# Designing a nanobody against a tail assembly chaperone

The starting design is a 114-residue nanobody that sits against a largely helical surface of a tail assembly chaperone from Hyphomicrobiales.

Target sequence: MSTFEFDGFDAYSLDENLENGQGVTIEYDDGRRFTIHRAGGANKRFGQLLSARMKPLARKIETGTLPDETANRILAEVYAATVIIGWEGITSKGQPVPFTAENVVAFLLAMPEVFTAIRQDANNLANFRREATEIAAKN

Starting nanobody: QVQLQESGGGLVQAGGSLRLSCAASGSKYLPDSMGWYRQAPGKQREFVAISLLRSTNYAGSVKGRFTISRDNAKNTVYLQMNSLEPEDTAVYYCNVKKLFFEYWGQGTQVTVSA

Structure prediction before any mutation:
């Protein structure tokens, strides 16, 4: 038997349901929240999709010739498909914006600093540990 | 492409202060992080400080003495180093992460004499 579930070590242990199931909900503005998976770990689809999108661009990445706009769009598309699983309170001219991959990409491209904050939080392991709440503390 | 220009190093007596700067040019996108690492002769490069969008973090050995800050309009990160000690002597490297990419500066020498 090579498979074990060891007890304890909660400060070092990640919760797969937070990483890739229910996710964690984080407020970025008053009443405006995103629910996110981890960008990695148990969220295997993130790594698979990012790798698939980067593979045909390997030469440009290696030579530093990939335009920043292209890199930003690829990341936005990968995040919309694999990391961002819901939102609340997102409106345009007072009207709710439906949660769709296309609308998420549009938001991320229009709000680059919020996109940077989401990437920071999706890579912050503290948000996905067993003792983390479903609504993480604002950092 | 991002180009990093570091400045502010030099020689200072123990107890003194220096301010390092690192300007990132060549991209319109805000870096995900900007920070500082250092390497003393014969040692591995070690973390000093990092500025994320909404948070900062410091190595324990510099906490309370060093302050990192960013000017996002200029894509520039600063390291204010106070109460310098001879143990802070090292080459200090700027580190910038943006989208897929990680960039390192050429390094600037900081020497703290007793």

Residues are numbered sequentially along each chain, without an antibody numbering scheme. All structures and binding effects here are model predictions, so experiments might show something different.

The nanobody's CDR3 loop lays Leu99, Phe100 and Phe101 on a hydrophobic patch that includes the target's Met54, Ile61, Leu66, Ala71 and Leu75. CDR1 runs past the target's acidic Asp68 and Glu69 and reaches its Arg119, while CDR2 meets the target helix spanning Thr116 to Asp121. Each step mutates the current lead, the best design so far, and is compared with it.

## Step 1: F101K

Problem: The binder's Phe101, in CDR3, rests on the target's Ile61, Leu66 and Ala71. Should F101K be considered a downgrade from the starting design?

Solution: Yes, a predicted downgrade. No reliable binding pose emerges, probably because a charged lysine is a poor partner for these nonpolar side chains.

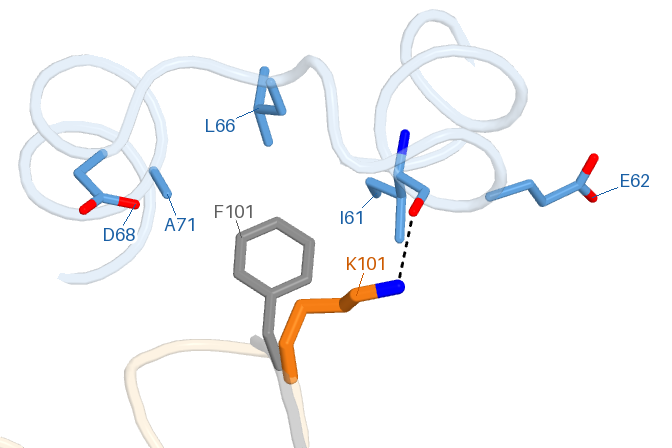
F101K near the target's Ile61, Leu66 and Ala71, with the old side chain gray, the new one orange and target residues blue. Throughout, dashed lines are the polar contacts of just the one model drawn; the text follows the consensus of the predictions, so the two can differ.

## Step 2: L99Y

Problem: The binder's Leu99, also in CDR3, packs against the target's Ala71, Asn72 and Leu75. Does L99Y strengthen predicted binding?

Solution: No, it gets weaker. The pose becomes uncertain, and tyrosine's long, rigid side chain may not fit the space leucine occupies.

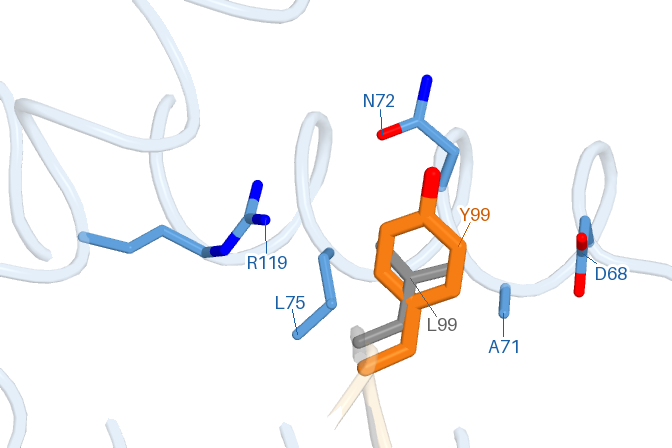
L99Y beside the target's Ala71, Asn72 and Leu75.

## Step 3: S27N

Problem: In CDR1, the binder's Ser27 hydrogen-bonds to the target's Asp68. Is predicted binding worse or better with S27N?

Solution: Better, and this variant becomes the current lead. Asn27 makes a hydrogen bond to the same aspartate, so the contacts alone do not explain the gain.

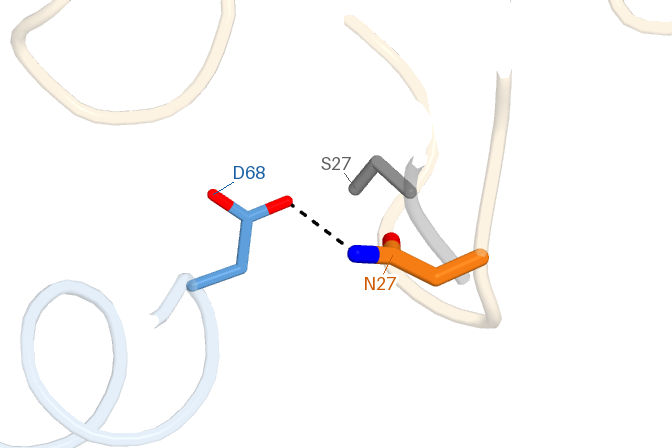
S27N and the target's Asp68.

## Step 4: Y29N

Problem: The binder's Tyr29, in CDR1, lies against the target's Asp68, Glu69 and Asn72. Is Y29N a downgrade from the current lead?

Solution: Yes, a large predicted downgrade, with no dependable pose. Asparagine is polar like these neighbors, but it likely cannot replace the ring's broad packing surface.

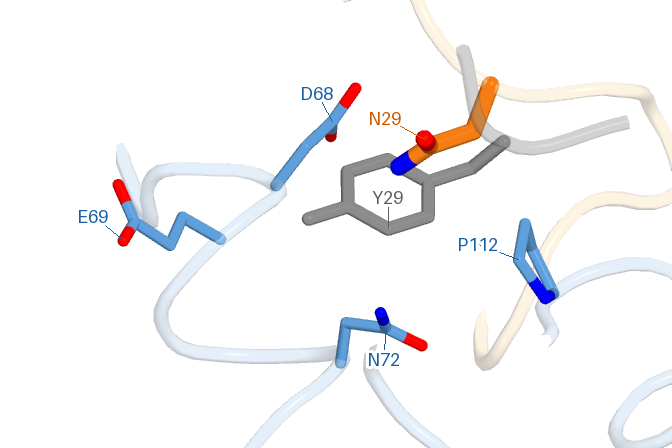
Y29N near the target's Asp68, Glu69 and Asn72.

## Step 5: L53R

Problem: In CDR2, the binder's Leu53 packs against the target's Thr116 and Ala117 and forms a backbone hydrogen bond with Gln120. Does L53R strengthen binding?

Solution: No, predicted binding weakens. Arg53 keeps the Ala117 contact and the backbone bond but leaves Thr116, and the binder's Leu52 and Ser55 lose touch with the target's Gln120. A long, charged side chain seems to seat this loop less snugly.

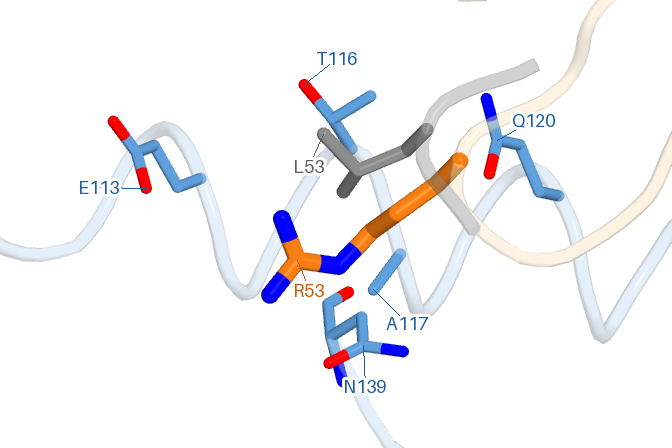
L53R beside the target's Thr116, Ala117 and Gln120.

## Step 6: Y29R

Problem: Y29R puts arginine where the binder's Tyr29 meets the target's Asp68, Glu69 and Asn72. Is predicted binding worse or better?

Solution: Much worse, and the complex cannot be placed with confidence. A positive charge looks attractive beside two acidic residues, but it apparently cannot compensate for the missing ring.

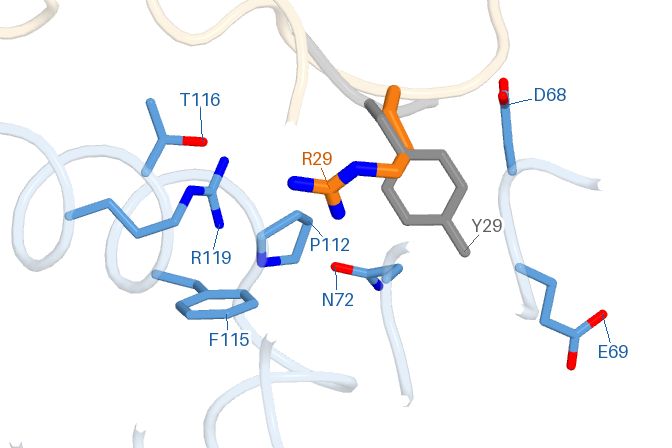
Y29R with the target's Asp68, Glu69, Asn72 and Pro112.

## Step 7: K98H

Problem: The binder's Lys98, in CDR3, forms a salt bridge with the target's Asp68. Should K98H count as a downgrade?

Solution: No, it is a predicted upgrade and joins S27N in the current lead. His98 both hydrogen-bonds to the target's Asp68 and packs against it. The binder's Asn27 and Leu99 let go of that aspartate, while its Lys28 gains packing and a backbone hydrogen bond there, plus a salt bridge to the target's Glu69. The benefit may come from this wider rearrangement as much as from histidine itself.

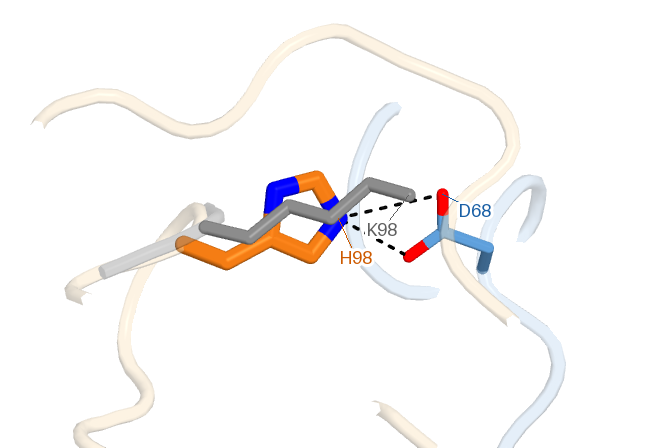
K98H and the target's Asp68.

## Step 8: F100V

Problem: In the current lead, CDR3's Phe100 covers the target's Leu50, Met54, Leu66, Ala71 and Leu75. Does F100V strengthen binding?

Solution: No, predicted binding stays about the same, so Phe100 is retained. Val100 reaches only the target's Leu50 and Leu75, suggesting that the ring's additional contacts bring little net benefit.

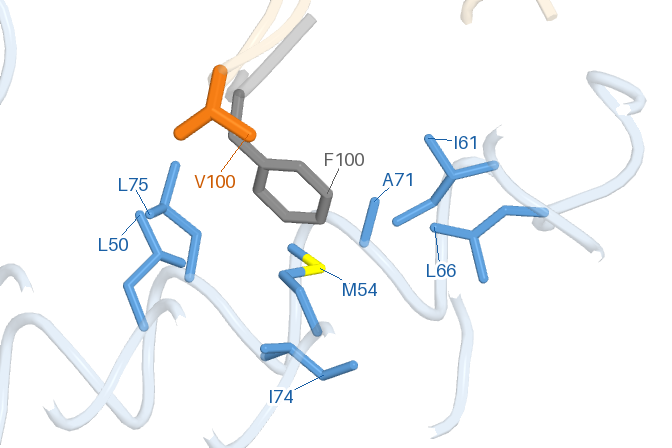
F100V among the target's Leu50, Met54, Leu66, Ala71 and Leu75.

## Step 9: Y29I

Problem: The binder's Tyr29 now touches the target's Asp68, Glu69, Asn72 and Pro112, with a backbone hydrogen bond to Asp68. Is predicted binding worse or better with Y29I?

Solution: Far worse, again without a trustworthy pose. Polar, charged and aliphatic replacements all fare badly, which points to a need for tyrosine's flat ring, and perhaps its hydroxyl.

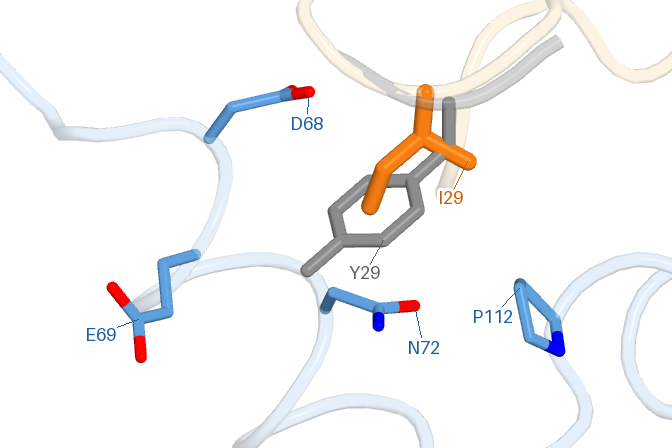
Y29I near the target's Asp68, Glu69, Asn72 and Pro112.

## Step 10: P31I

Problem: The binder's Pro31, in CDR1, has no lasting contact with the target. Is P31I a downgrade?

Solution: No, it is predicted to be essentially a lateral move and is not kept. Ile31 also stays clear of the target, which probably explains the tolerance. The binder's Ser55 loses its hydrogen bond to the target's Gln120 at no evident cost.

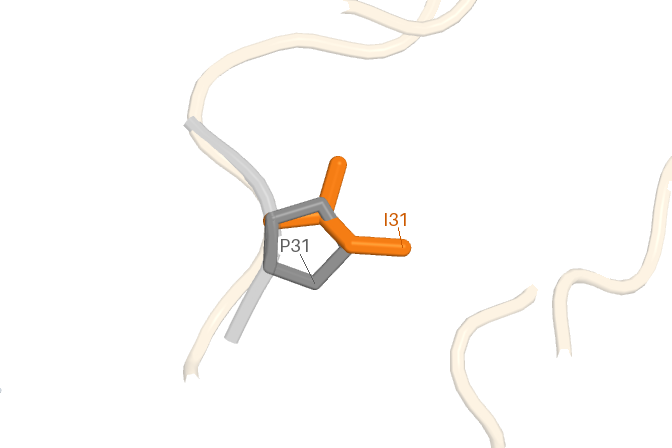
P31I, with no target residue close enough to be drawn.

## Step 11: F100M

Problem: F100M places methionine where the binder's Phe100 meets the target's Leu50, Met54, Leu66, Ala71 and Leu75. Does it strengthen predicted binding?

Solution: Yes, and the mutation is carried forward. Met100 trades the target's Leu66 for Ile74 and keeps the other contacts. The binder's Phe101 gains the target's Met54, although the bond from Ser55 to the target's Gln120 is lost. Flexible methionine may follow the patch better than a rigid ring while reaching farther than valine.

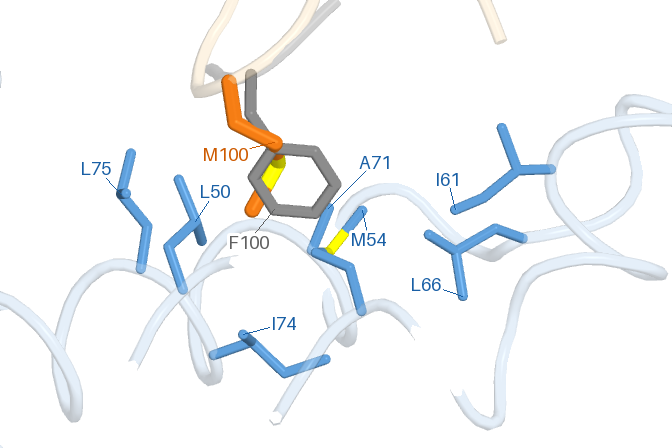
F100M among the target's Leu50, Met54, Ala71, Ile74 and Leu75.

## Step 12: L30I

Problem: The binder's Leu30, in CDR1, only grazes the target's Glu113 and Thr116. Is predicted binding worse or better with L30I?

Solution: Neither; it is about the same, and leucine stays. Ile30 brushes the same residues, so side-chain branching seems to matter little at this edge.

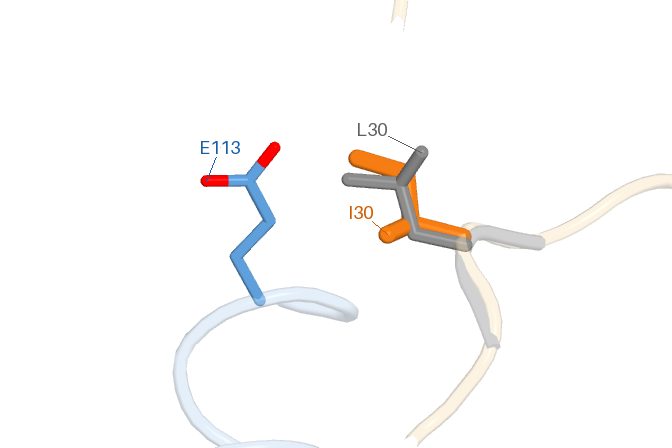
L30I near the target's Glu113.

## Step 13: H98F

Problem: The binder's His98 packs against the target's Asp68 and hydrogen-bonds to it. Should H98F be considered a downgrade?

Solution: Yes, a large predicted one. Phe98 keeps the packing but cannot form the hydrogen bond, and the binder's Tyr29 loses its backbone bond to the same aspartate. The carboxylate likely needs a polar partner here, which both lysine and histidine supply.

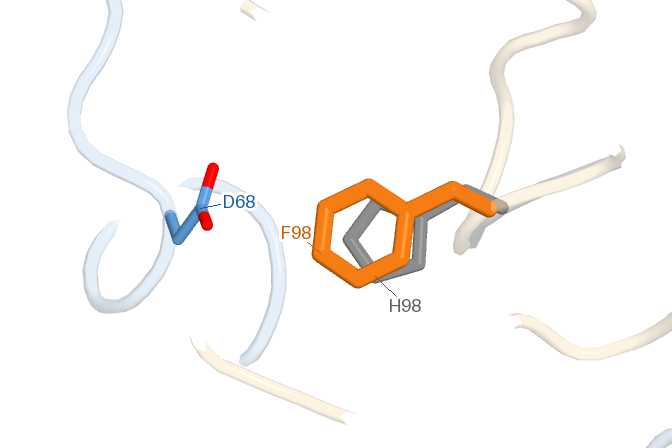
H98F and the target's Asp68.

## Step 14: D32Y

Problem: In CDR1, the binder's Asp32 forms a salt bridge with the target's Arg119. Does D32Y strengthen binding?

Solution: No, predicted binding gets much weaker. Tyr32 packs against the target's Arg119 and Gln120, with a backbone hydrogen bond to the latter. The binder's Leu99 also gains contacts with the target's Asp68 and Arg119. However, the salt bridge is gone, and the binder's Tyr29 loses both its backbone bond to the target's Asp68 and its contact with Pro112. The charge pair and Tyr29's placement appear to outweigh the new contacts.

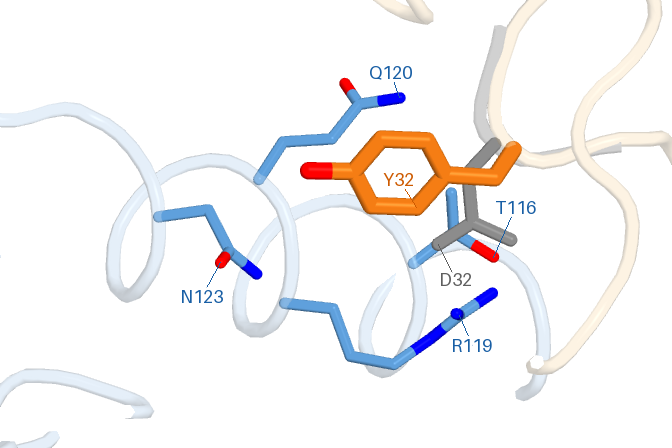
D32Y beside the target's Arg119 and Gln120.

## Step 15: L99I

Problem: L99I swaps in an isomer where the binder's Leu99 meets the target's Ala71, Asn72 and Leu75. Is predicted binding worse or better?

Solution: Worse. Ile99 keeps those contacts and adds the target's Asp68, but the binder's Tyr29 loses its backbone bond to that residue, and Met100 leaves the target's Leu50. Together with L99Y, this suggests a site particular about shape, where even moving a branch disturbs the neighbors.

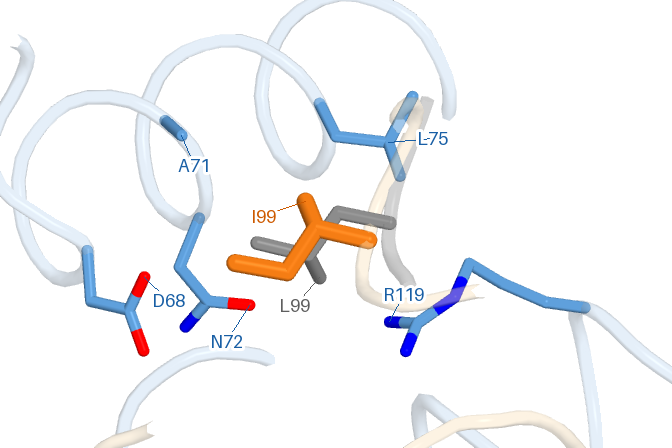
L99I beside the target's Asp68, Ala71, Asn72 and Leu75.

## Step 16: L52F

Problem: The binder's Leu52, in CDR2, rests against the target's Gln120. Is L52F a downgrade from the current lead?

Solution: No, the prediction is essentially a lateral move, and the mutation is not adopted. Phe52 touches the same glutamine, so the larger side chain seems to fit without adding anything useful.

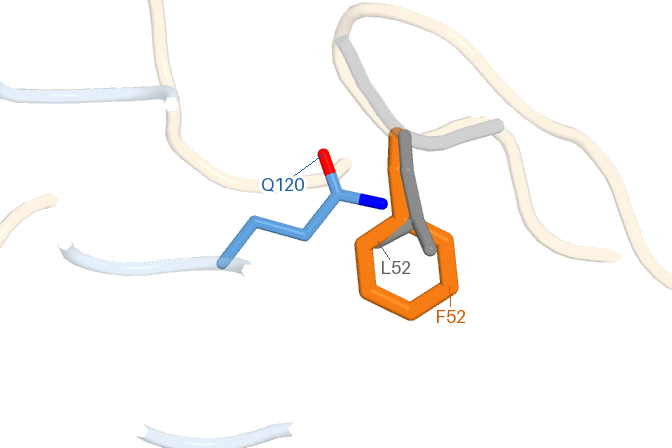
L52F and the target's Gln120.

## The final design: S27N/K98H/F100M

The best design overall carries S27N/K98H/F100M. It is predicted to bind far better than the starting nanobody, and its interface is modelled with confidence.

Final sequence: QVQLQESGGGLVQAGGSLRLSCAASGNKYLPDSMGWYRQAPGKQREFVAISLLRSTNYAGSVKGRFTISRDNAKNTVYLQMNSLEPEDTAVYYCNVKHLMFEYWGQGTQVTVSA

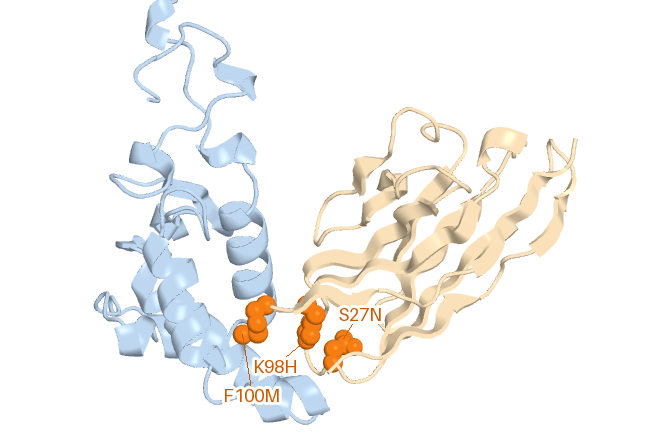
The final complex, with the target pale blue, the binder pale orange and the side chains changed by S27N/K98H/F100M as orange spheres.

## What this target wants from a binder

On the target's hydrophobic patch, the predictions favor leucine at binder position 99, flexible methionine at 100 and phenylalanine at 101. They disfavor tyrosine or isoleucine at 99 and lysine at 101.

Around the target's Asp68 and Glu69, they favor Tyr29 for packing, His98 for hydrogen bonding and Lys28 as a salt-bridge partner, though position 28 is never itself varied. Asn27 is preferred to serine for reasons the contacts leave open. The largest predicted penalties in this region come from replacing Tyr29 or putting a nonpolar ring at 98.

Along the target's helix from Thr116 to Asp121, the predictions favor acidic Asp32 opposite Arg119 and leucine over arginine at binder position 53. The binder's Arg54, also unvaried, pairs with the target's Asp121. Binder positions 30, 31 and 52 tolerate the swaps tried, without gain.

Overall, the predictions favor well-fitted nonpolar side chains on the patch and polar partners for the target's charges. They disfavor mutations that add contacts at the cost of the backbone bond between the binder's Tyr29 and the target's Asp68.